Binding a 30 kDa subunit domain of NADH:ubiquinone oxidoreductase

A methionine stands out on the helical side of this site, a greasy side chain between a glutamate and a phenylalanine. Several strands and the chain's N-terminus complete the surface. The target was an Actinomycetes bacterium protein containing the NADH:ubiquinone oxidoreductase 30 kDa subunit domain, and its partner was a 71-residue minibinder. Nothing was measured at the bench: structures and outcomes alike were computed.

Target sequence: MTQIPTRIDAVQWAQYFAKLAINEMTWFDFLTVIDRGEGLEVIVRVVNIASNESALVSTTVTQEVTSLTATYPGAGWYEREAQEMFGVTFIGLDDGRPLLHRSHTQGSPMRKSVTL

Starting binder: SLEERAEALREYGRRVFEELGGPDDPALRAFQERMVERVIEVAVNFEPEEAERAVRNQVRAAYRFWRRRNQ

This is the structural model for those sequences.
């Protein structure tokens, strides 16, 4: 069954996830960005591994949102991908480097784990 | 049903992808399909016109990303 995201204001983004992590939502599932025309919707799912309960959370931004990497290091991959695909800035992500470099062309450009 | 809406959006995404006229590349097609699946998880709850716009924008963004990486 698909979930309906809990929508929150972007200013509360990082602290909302810090609270989820304290409440045992410790597994970072994914981040994606949807361009809905009037803004970018950033959508994240995190999971409580013990119970299999999940939280699906969204916020709408125009250009930037606080990075979740301080709480979920695994978010960095998705955040760099989203910056590259949609131009959204994640504040606090280390240097915002692109996910892939042209000099490291892969047989599968879909891989998210390419590093130098 | 939500399943019927999801399948309609997948078919729409494939049509948008064909209309872009990109290369016949299985890796690109698989990438586009994965990006669309991420959107569908949420967009099945959008109004129909918004759902289609979200899928279209995702397909275009995936193709732009692929082009930058592969010329």
């Amino acid at each position: 069954m698909t979930q309906i995201p809990t929508r929150i204001d972007a200013v509360q983004w990082a602290q909302y996830f810090a609270k989820l992590a304290i409440n045992e939502m410790t597994w970072f599932d994914f981040l994606t960005v949807i361009d809905r025309g009037e803004g970018l919707e950033v959508i994240v799912r995190v999971v409580n591994i013990a119970s299999n309960e999940s939280a699906l959370v969204s916020t709408t931004v125009t250009q930037e949102v606080t990075s979740l990497t301080a709480t979920y290091p695994g978010a960095g991959w998705y955040e760099r991908e989203a910056q590259e695909m949609f131009g959204v800035t994640f504040i606090g992500l280390d240097d915002g480097r692109p996910l892939l470099h042209r000099s490291h062309t892969q047989g599968s450009p879909m891989r998210k784990s390419v590093t130098l | 049903s939500l399943e019927e809406r999801a399948e309609a959006l997948r078919e729409y995404g494939r049509r948008v992808f064909e209309e872009l006229g990109g290369p016949d590349d299985p890796a690109l097609r698989a990438f586009q399909e994965r990006m669309v699946e991420r959107v569908i998880e949420v967009a099945v709850n959008f109004e129909p016109e918004e759902a289609e716009r979200a899928v279209r924008n995702q397909v275009r963004a995936a193709y732009r990303f692929w082009r930058r990486r592969n010329q």

Initially, the binder's helix 2 lay against target T32, I34, I43, E81 and M85. The following loop reached target T2 and R36, and helix 3 ran from target D35 and R36 to E84, M85 and F86. All mutations were in the binder.

In trial 1, given E41F at the end of helix 2 and N45H in the loop, predicted binding rose. The old residues had only grazed the target. F41 packed against target M1, T2, Q3, F30, R45 and L56, with a backbone hydrogen bond to Q3, while H45 hydrogen-bonded to target T2 and touched I4. The rings probably helped secure the target's N-terminus. This became the incumbent, the design to build on.

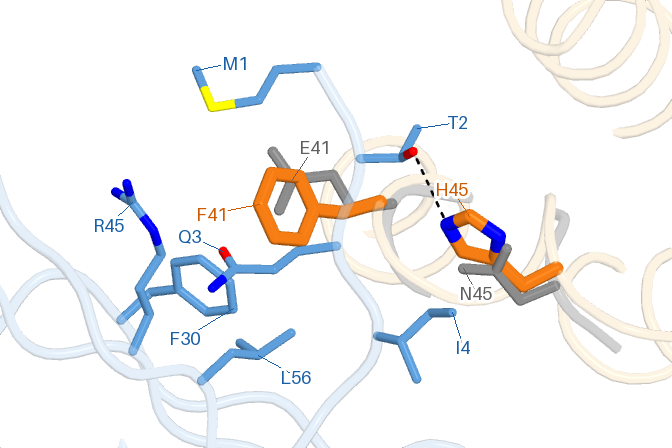
E41F and N45H, with old side chains gray, new ones orange, and target residues including T2, F30 and L56 blue. Only one of the repeated predictions is pictured each time, with dashes for its possible hydrogen bonds; some don't hold up in repeat predictions, and the text doesn't count them.

With H45N and helix 3's A54L in place in trial 2, predicted binding fell sharply, and no reliable pose emerged. The reversion removed the histidine that held target T2 and I4, and leucine may have been too large where alanine had skimmed target I34 and D35.

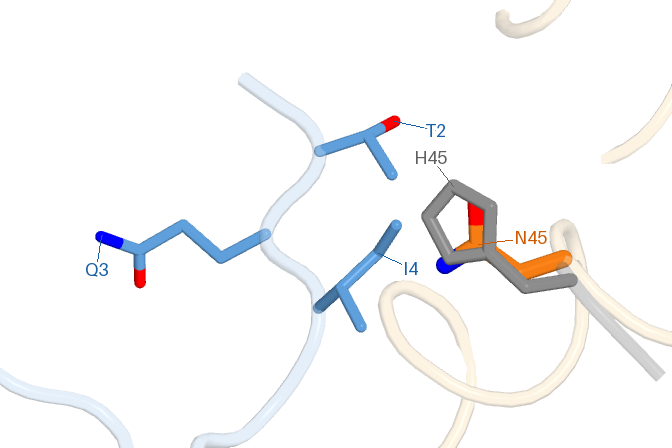
H45N beside target T2, Q3 and I4.

Versus the incumbent, trial 3's R38M and W66V were predicted to bind far worse, again without a trustworthy pose. R38, on helix 2, had paired with target E81, hydrogen-bonded to the L31 backbone and lain against T32 and Y78. Methionine cannot replace those polar interactions. W66 had no stable target contact, though it may have supported the fold.

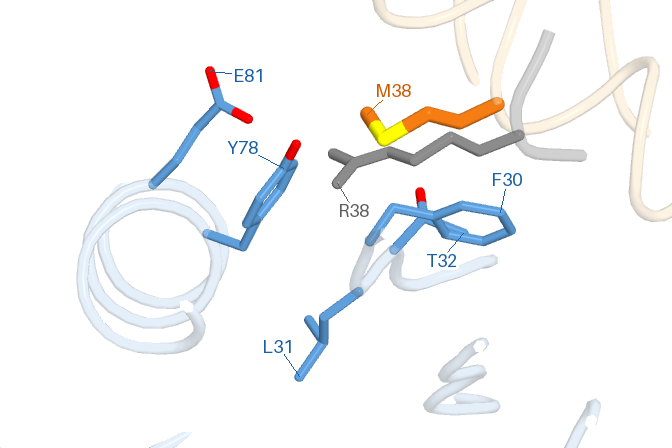
R38M near target L31, T32, Y78 and E81.

Upon R34V, F41D and Q71V in trial 4, the modelled complex formed less readily. The short aspartate kept target T2 and the backbone bond to Q3 but surrendered the ring's other packing, and binder H45 lost its hydrogen bond. V34 gave up target L116, while position 71 stayed unengaged.

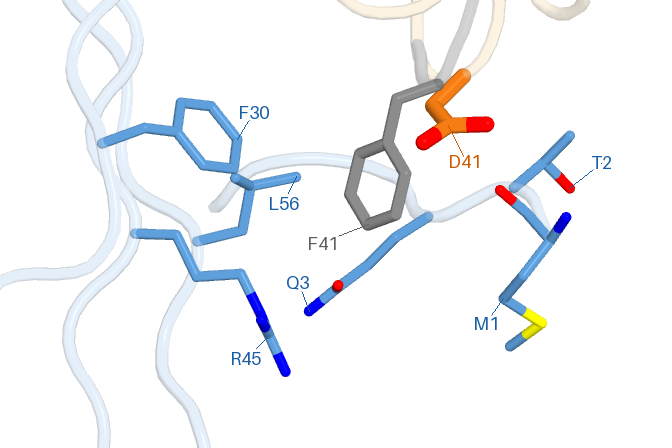
F41D beside target T2, Q3, F30 and L56.

When introduced in trial 5, D25R, R38T and F41E impaired predicted binding. The new glutamate formed a salt bridge with target R45, apparently a poor exchange for aromatic packing, and binder H45 released target T2. T38 hydrogen-bonded to target T32 but lost the pairing with E81. Position 25 made no steady contact.

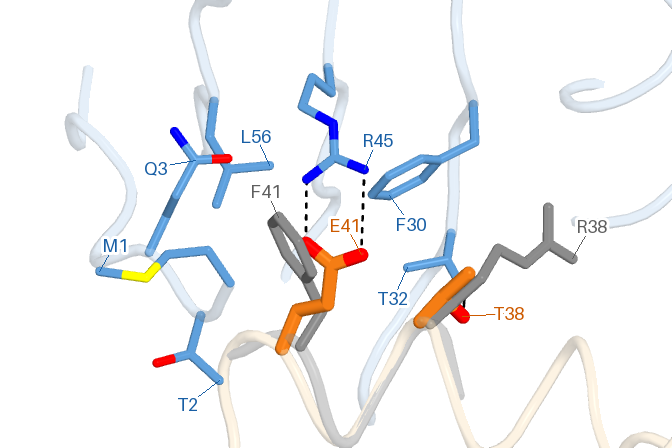
F41E and R38T with target F30, T32 and R45.

Predicted binding dropped in trial 6, given V42T, A61F and R69Y. On helix 2, the more polar T42 retained target P5 and I43 but lost I34. On helix 3, F61 added target M85 to its F86 contact, yet binder N57 left target D35, suggesting that the bulk displaced the helix. Y69 found no partner.

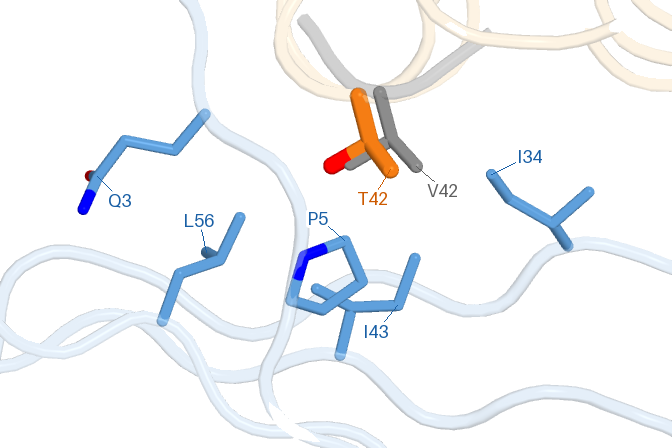
V42T among target P5, I34 and I43.

With M35H, Q58N and R69L in place in trial 7, predicted binding rose. H35, on helix 2, preserved methionine's packing against target E81 and M85 and added a hydrogen bond to E81, a plausible fit to this partly acidic, partly greasy patch. On helix 3, N58 relinquished packing on target F86, and L69 reached target L100. The pose shifted, and all three mutations entered the incumbent.

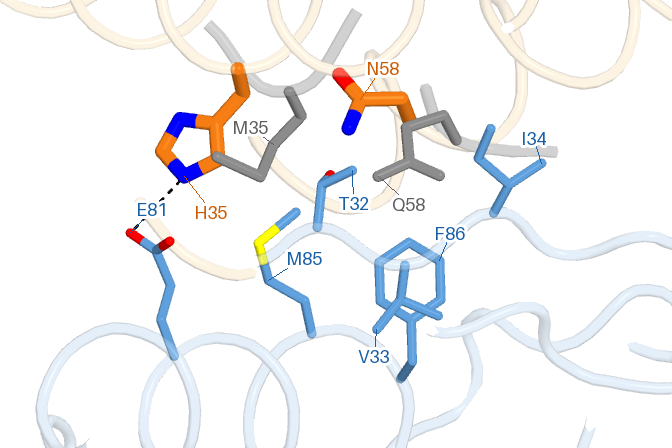
M35H and Q58N near target E81, M85 and F86.

Against this incumbent, trial 8's F41L, R60E and R68E were predicted to bind worse. Leucine held only target F30, so hydrophobicity alone seemed insufficient at 41. E68, on helix 3, lost arginine's contacts with target L100 and the E84 backbone. Position 60 stayed out of contact.

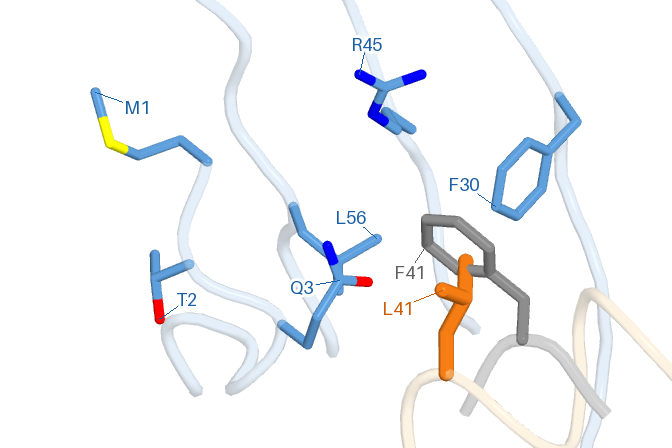
F41L beside target F30, R45 and L56.

Upon F41E and R64F in trial 9, the modelled complex formed less readily. Glutamate again traded broad packing for a salt bridge to target R45, and F64 lost arginine's contact with target M110. As the pose moved, binder R38 also parted from target Y78 and E81.

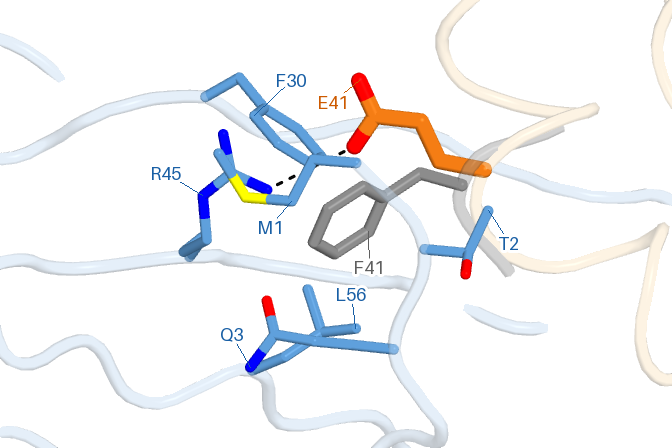
F41E with target T2, F30 and R45.

Introduced in trial 10, F46R, N57S and R64H improved predicted binding. Loop residue 46 exchanged packing on target I34 and R36 for a salt bridge with the target's E41, despite nearby positive charges on target R7 and R36. S57 only brushed the surface, and H64 lost target M110. The pose shifted, moving binder V42 from target P5 and I34 to F30 and L56, and seating binder A54 on target I34. Either the bridge or the repacking could have helped. All three mutations were carried forward.

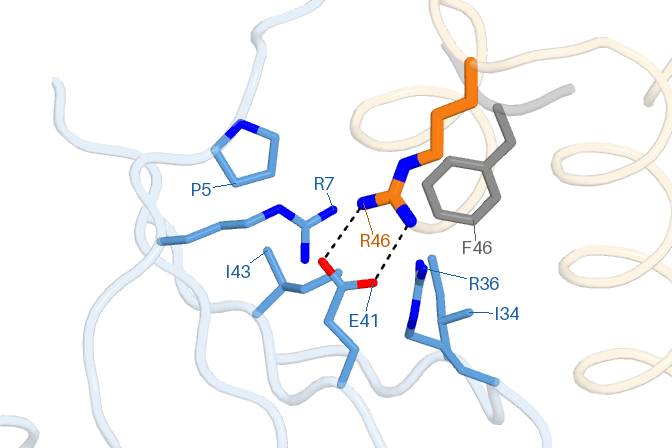
F46R among target R7, I34, R36 and E41.

Given F41E and H64R in trial 11, predicted binding dropped. The glutamate touched target F30 and paired with R45 but lost the N-terminal residues and L56. Neither side chain at 64 held the target, which points to the missing ring as the likelier cause.

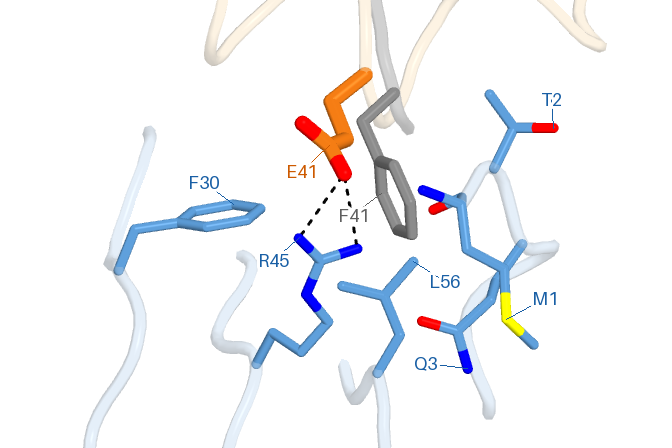
F41E near target M1, F30, R45 and L56.

With H35F, H45F and H64R in place in trial 12, predicted binding fell. The phenylalanines could not reproduce the histidines' hydrogen bonds to target E81 and T2, although F35 kept its packing and F45 met target Q3. In the shifted pose, R64 bonded to the target's M85 backbone, but binder F41 lost target M1, T2 and L56.

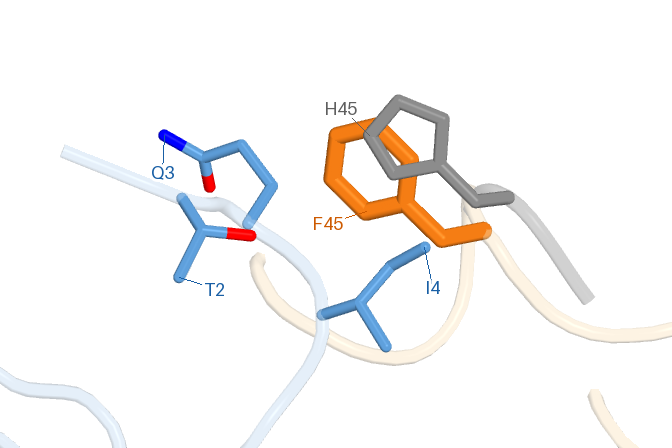
H45F beside target T2, Q3 and I4.

Versus the incumbent, trial 13's V42M, E50G and Q71Y were predicted to bind far worse, leaving no dependable pose. Methionine may have crowded valine's place among target F30, I43 and L56. Glycine removed a salt bridge to target R36 and could have loosened helix 3. Q71 had held no steady contact.

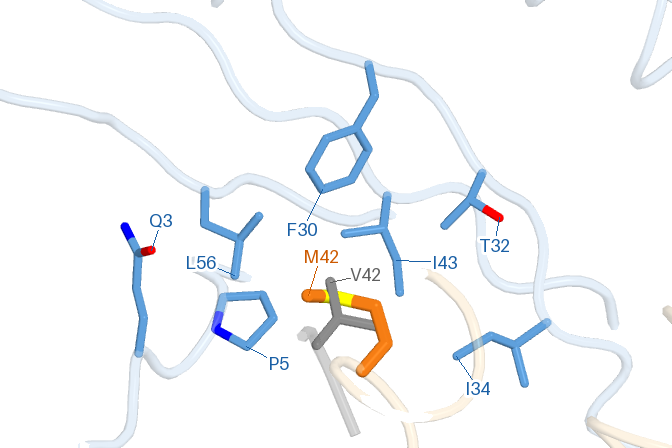
V42M among target F30, I43 and L56.

Upon H35R, R46Y and R60K in trial 14, the modelled complex formed about as readily. R35 engaged target E81 through a salt bridge, while Y46 packed against target I34 and R36 and hydrogen-bonded to target R36 and E41. Both thus kept their acidic partners, perhaps explaining the tie. K60 was unengaged, and the incumbent stood.

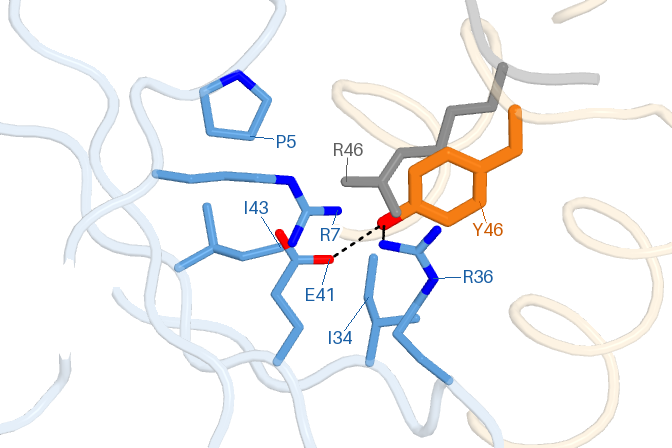
R46Y with target I34, R36 and E41.

When introduced in trial 15, R38W, S57Q and A61I severely impaired predicted binding. Tryptophan kept arginine's packing on target F30, T32 and Y78 but lost the E81 salt bridge. Q57 bonded to the target's D35 backbone, and I61 retained target M85 and F86. The added bulk may have driven the accompanying shift, in which binder R34 took over target E81 and binder F41 left target M1 and T2.

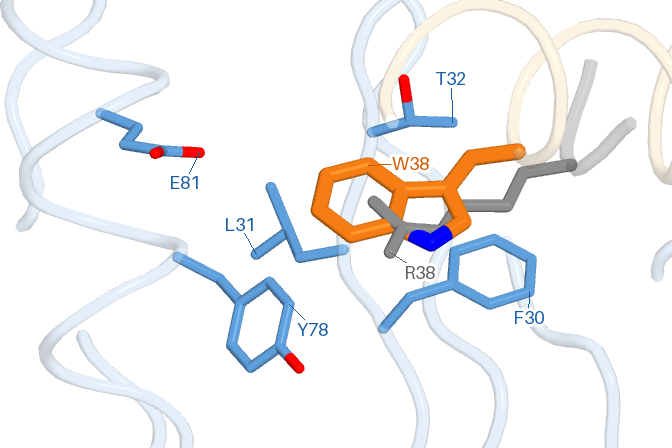
R38W near target F30, T32, Y78 and E81.

Predicted binding dropped in trial 16, given F41L and R53Y. Leucine's packing again shrank to target F30, though its backbone bonded to Q3. On helix 3, Y53 reached target D35, R36 and G37, where arginine had made no lasting contact, but this apparently did not compensate.

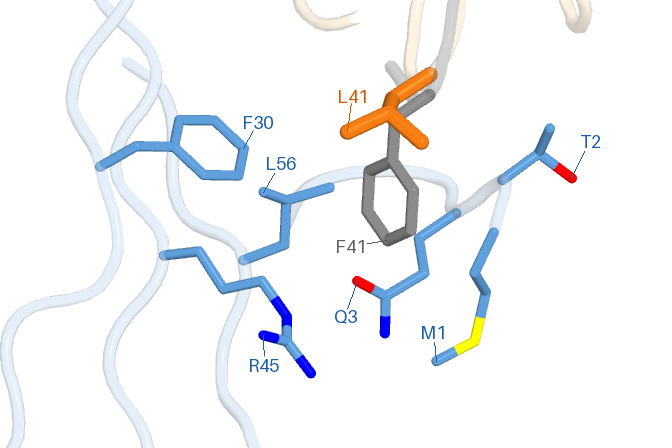
F41L with target Q3, F30 and L56.

With R60N, A61I and R68D in place in trial 17, predicted binding fell steeply. I61 exchanged target M85 for D35 while keeping F86. D68 gained a backbone hydrogen bond with target R102 but lost arginine's hold on target E84, which an acid would tend to repel. N60 remained unengaged.

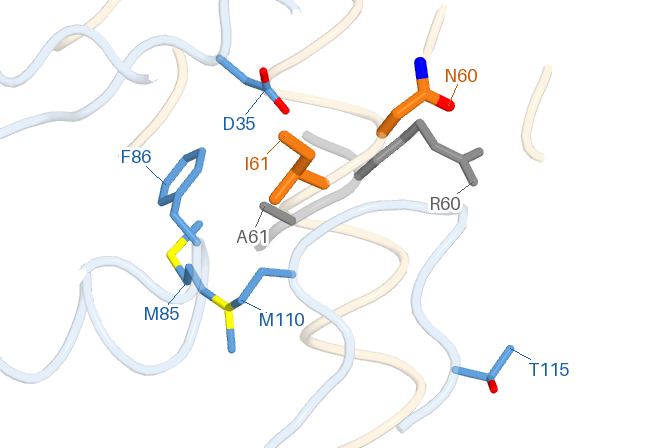
A61I and R60N near target D35, M85 and F86.

Against the incumbent, trial 18's V44H, R56F and N58Y were predicted to bind far worse. H44 lost valine's packing on target T2, and F56 found no partner. Y58 pressed against target M85 and F86, which asparagine had merely grazed, perhaps wedging the binder aside: the pose shifted, and binder H35, R38 and F41 each lost some packing.

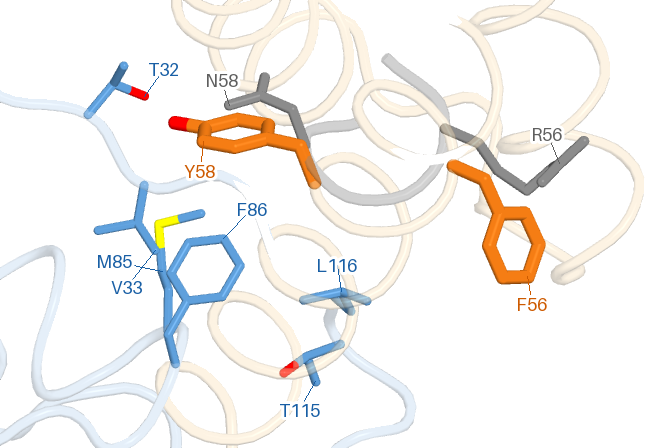
N58Y and R56F with target T32, V33, M85 and F86.

Upon V42G, A62M and R68Y in trial 19, the modelled complex formed far less readily. Glycine erased valine's hydrophobic packing, and tyrosine abandoned target E84. The binder docked differently, with M62 on target F30 and Y68 against target P5, R36 and E41, so these new contacts say little about the original interface.

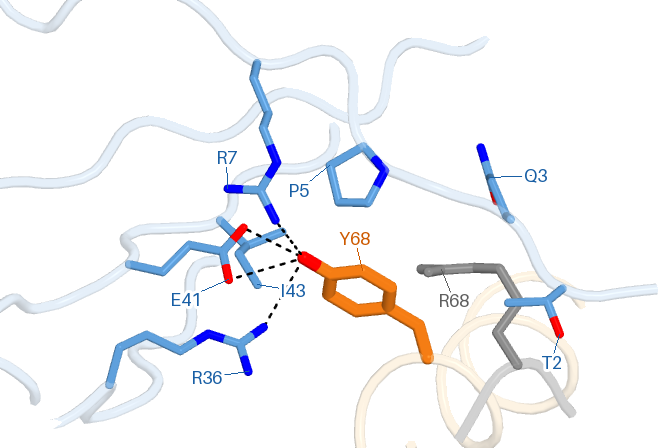
R68Y near target P5, R36 and E41, with the old binder laid onto the new pose.

The best design was therefore that of trial 10, predicted to bind far better than the start. It carried M35H, E41F, N45H, F46R, N57S, Q58N, R64H and R69L.

Final binder: SLEERAEALREYGRRVFEELGGPDDPALRAFQERHVERVIFVAVHREPEEAERAVRSNVRAAYHFWRRLNQ

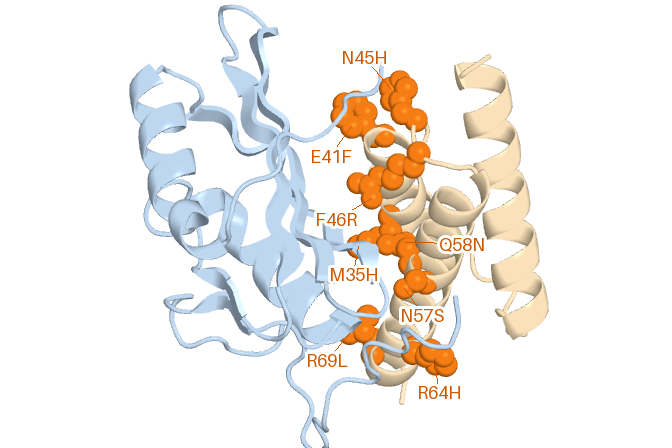
The final complex, with the target pale blue, the binder pale orange and side chains that differ from the start as orange spheres.

Because mutations always came in groups, preferences at single positions remain inferences. The predictions most consistently favored phenylalanine at binder position 41, spanning the target's N-terminus, F30, R45 and L56. Nearby they favored valine at 42 against the target's strands, valine at 44, and histidine at 45 to hydrogen-bond with target T2. The target's acids were best met by donors or positive charges: arginine at 38 and histidine or arginine at 35 for E81, arginine at 68 for E84, and arginine or tyrosine at 46 for target E41. Binder E50 and L69 completed the interface at target R36 and L100. The predictions disfavored acids or leucine at 41, acids at 68, replacing R38 or V42, and adding bulk at 54, 58 or 61, where small side chains seemed to let helix 3 lie close to the target.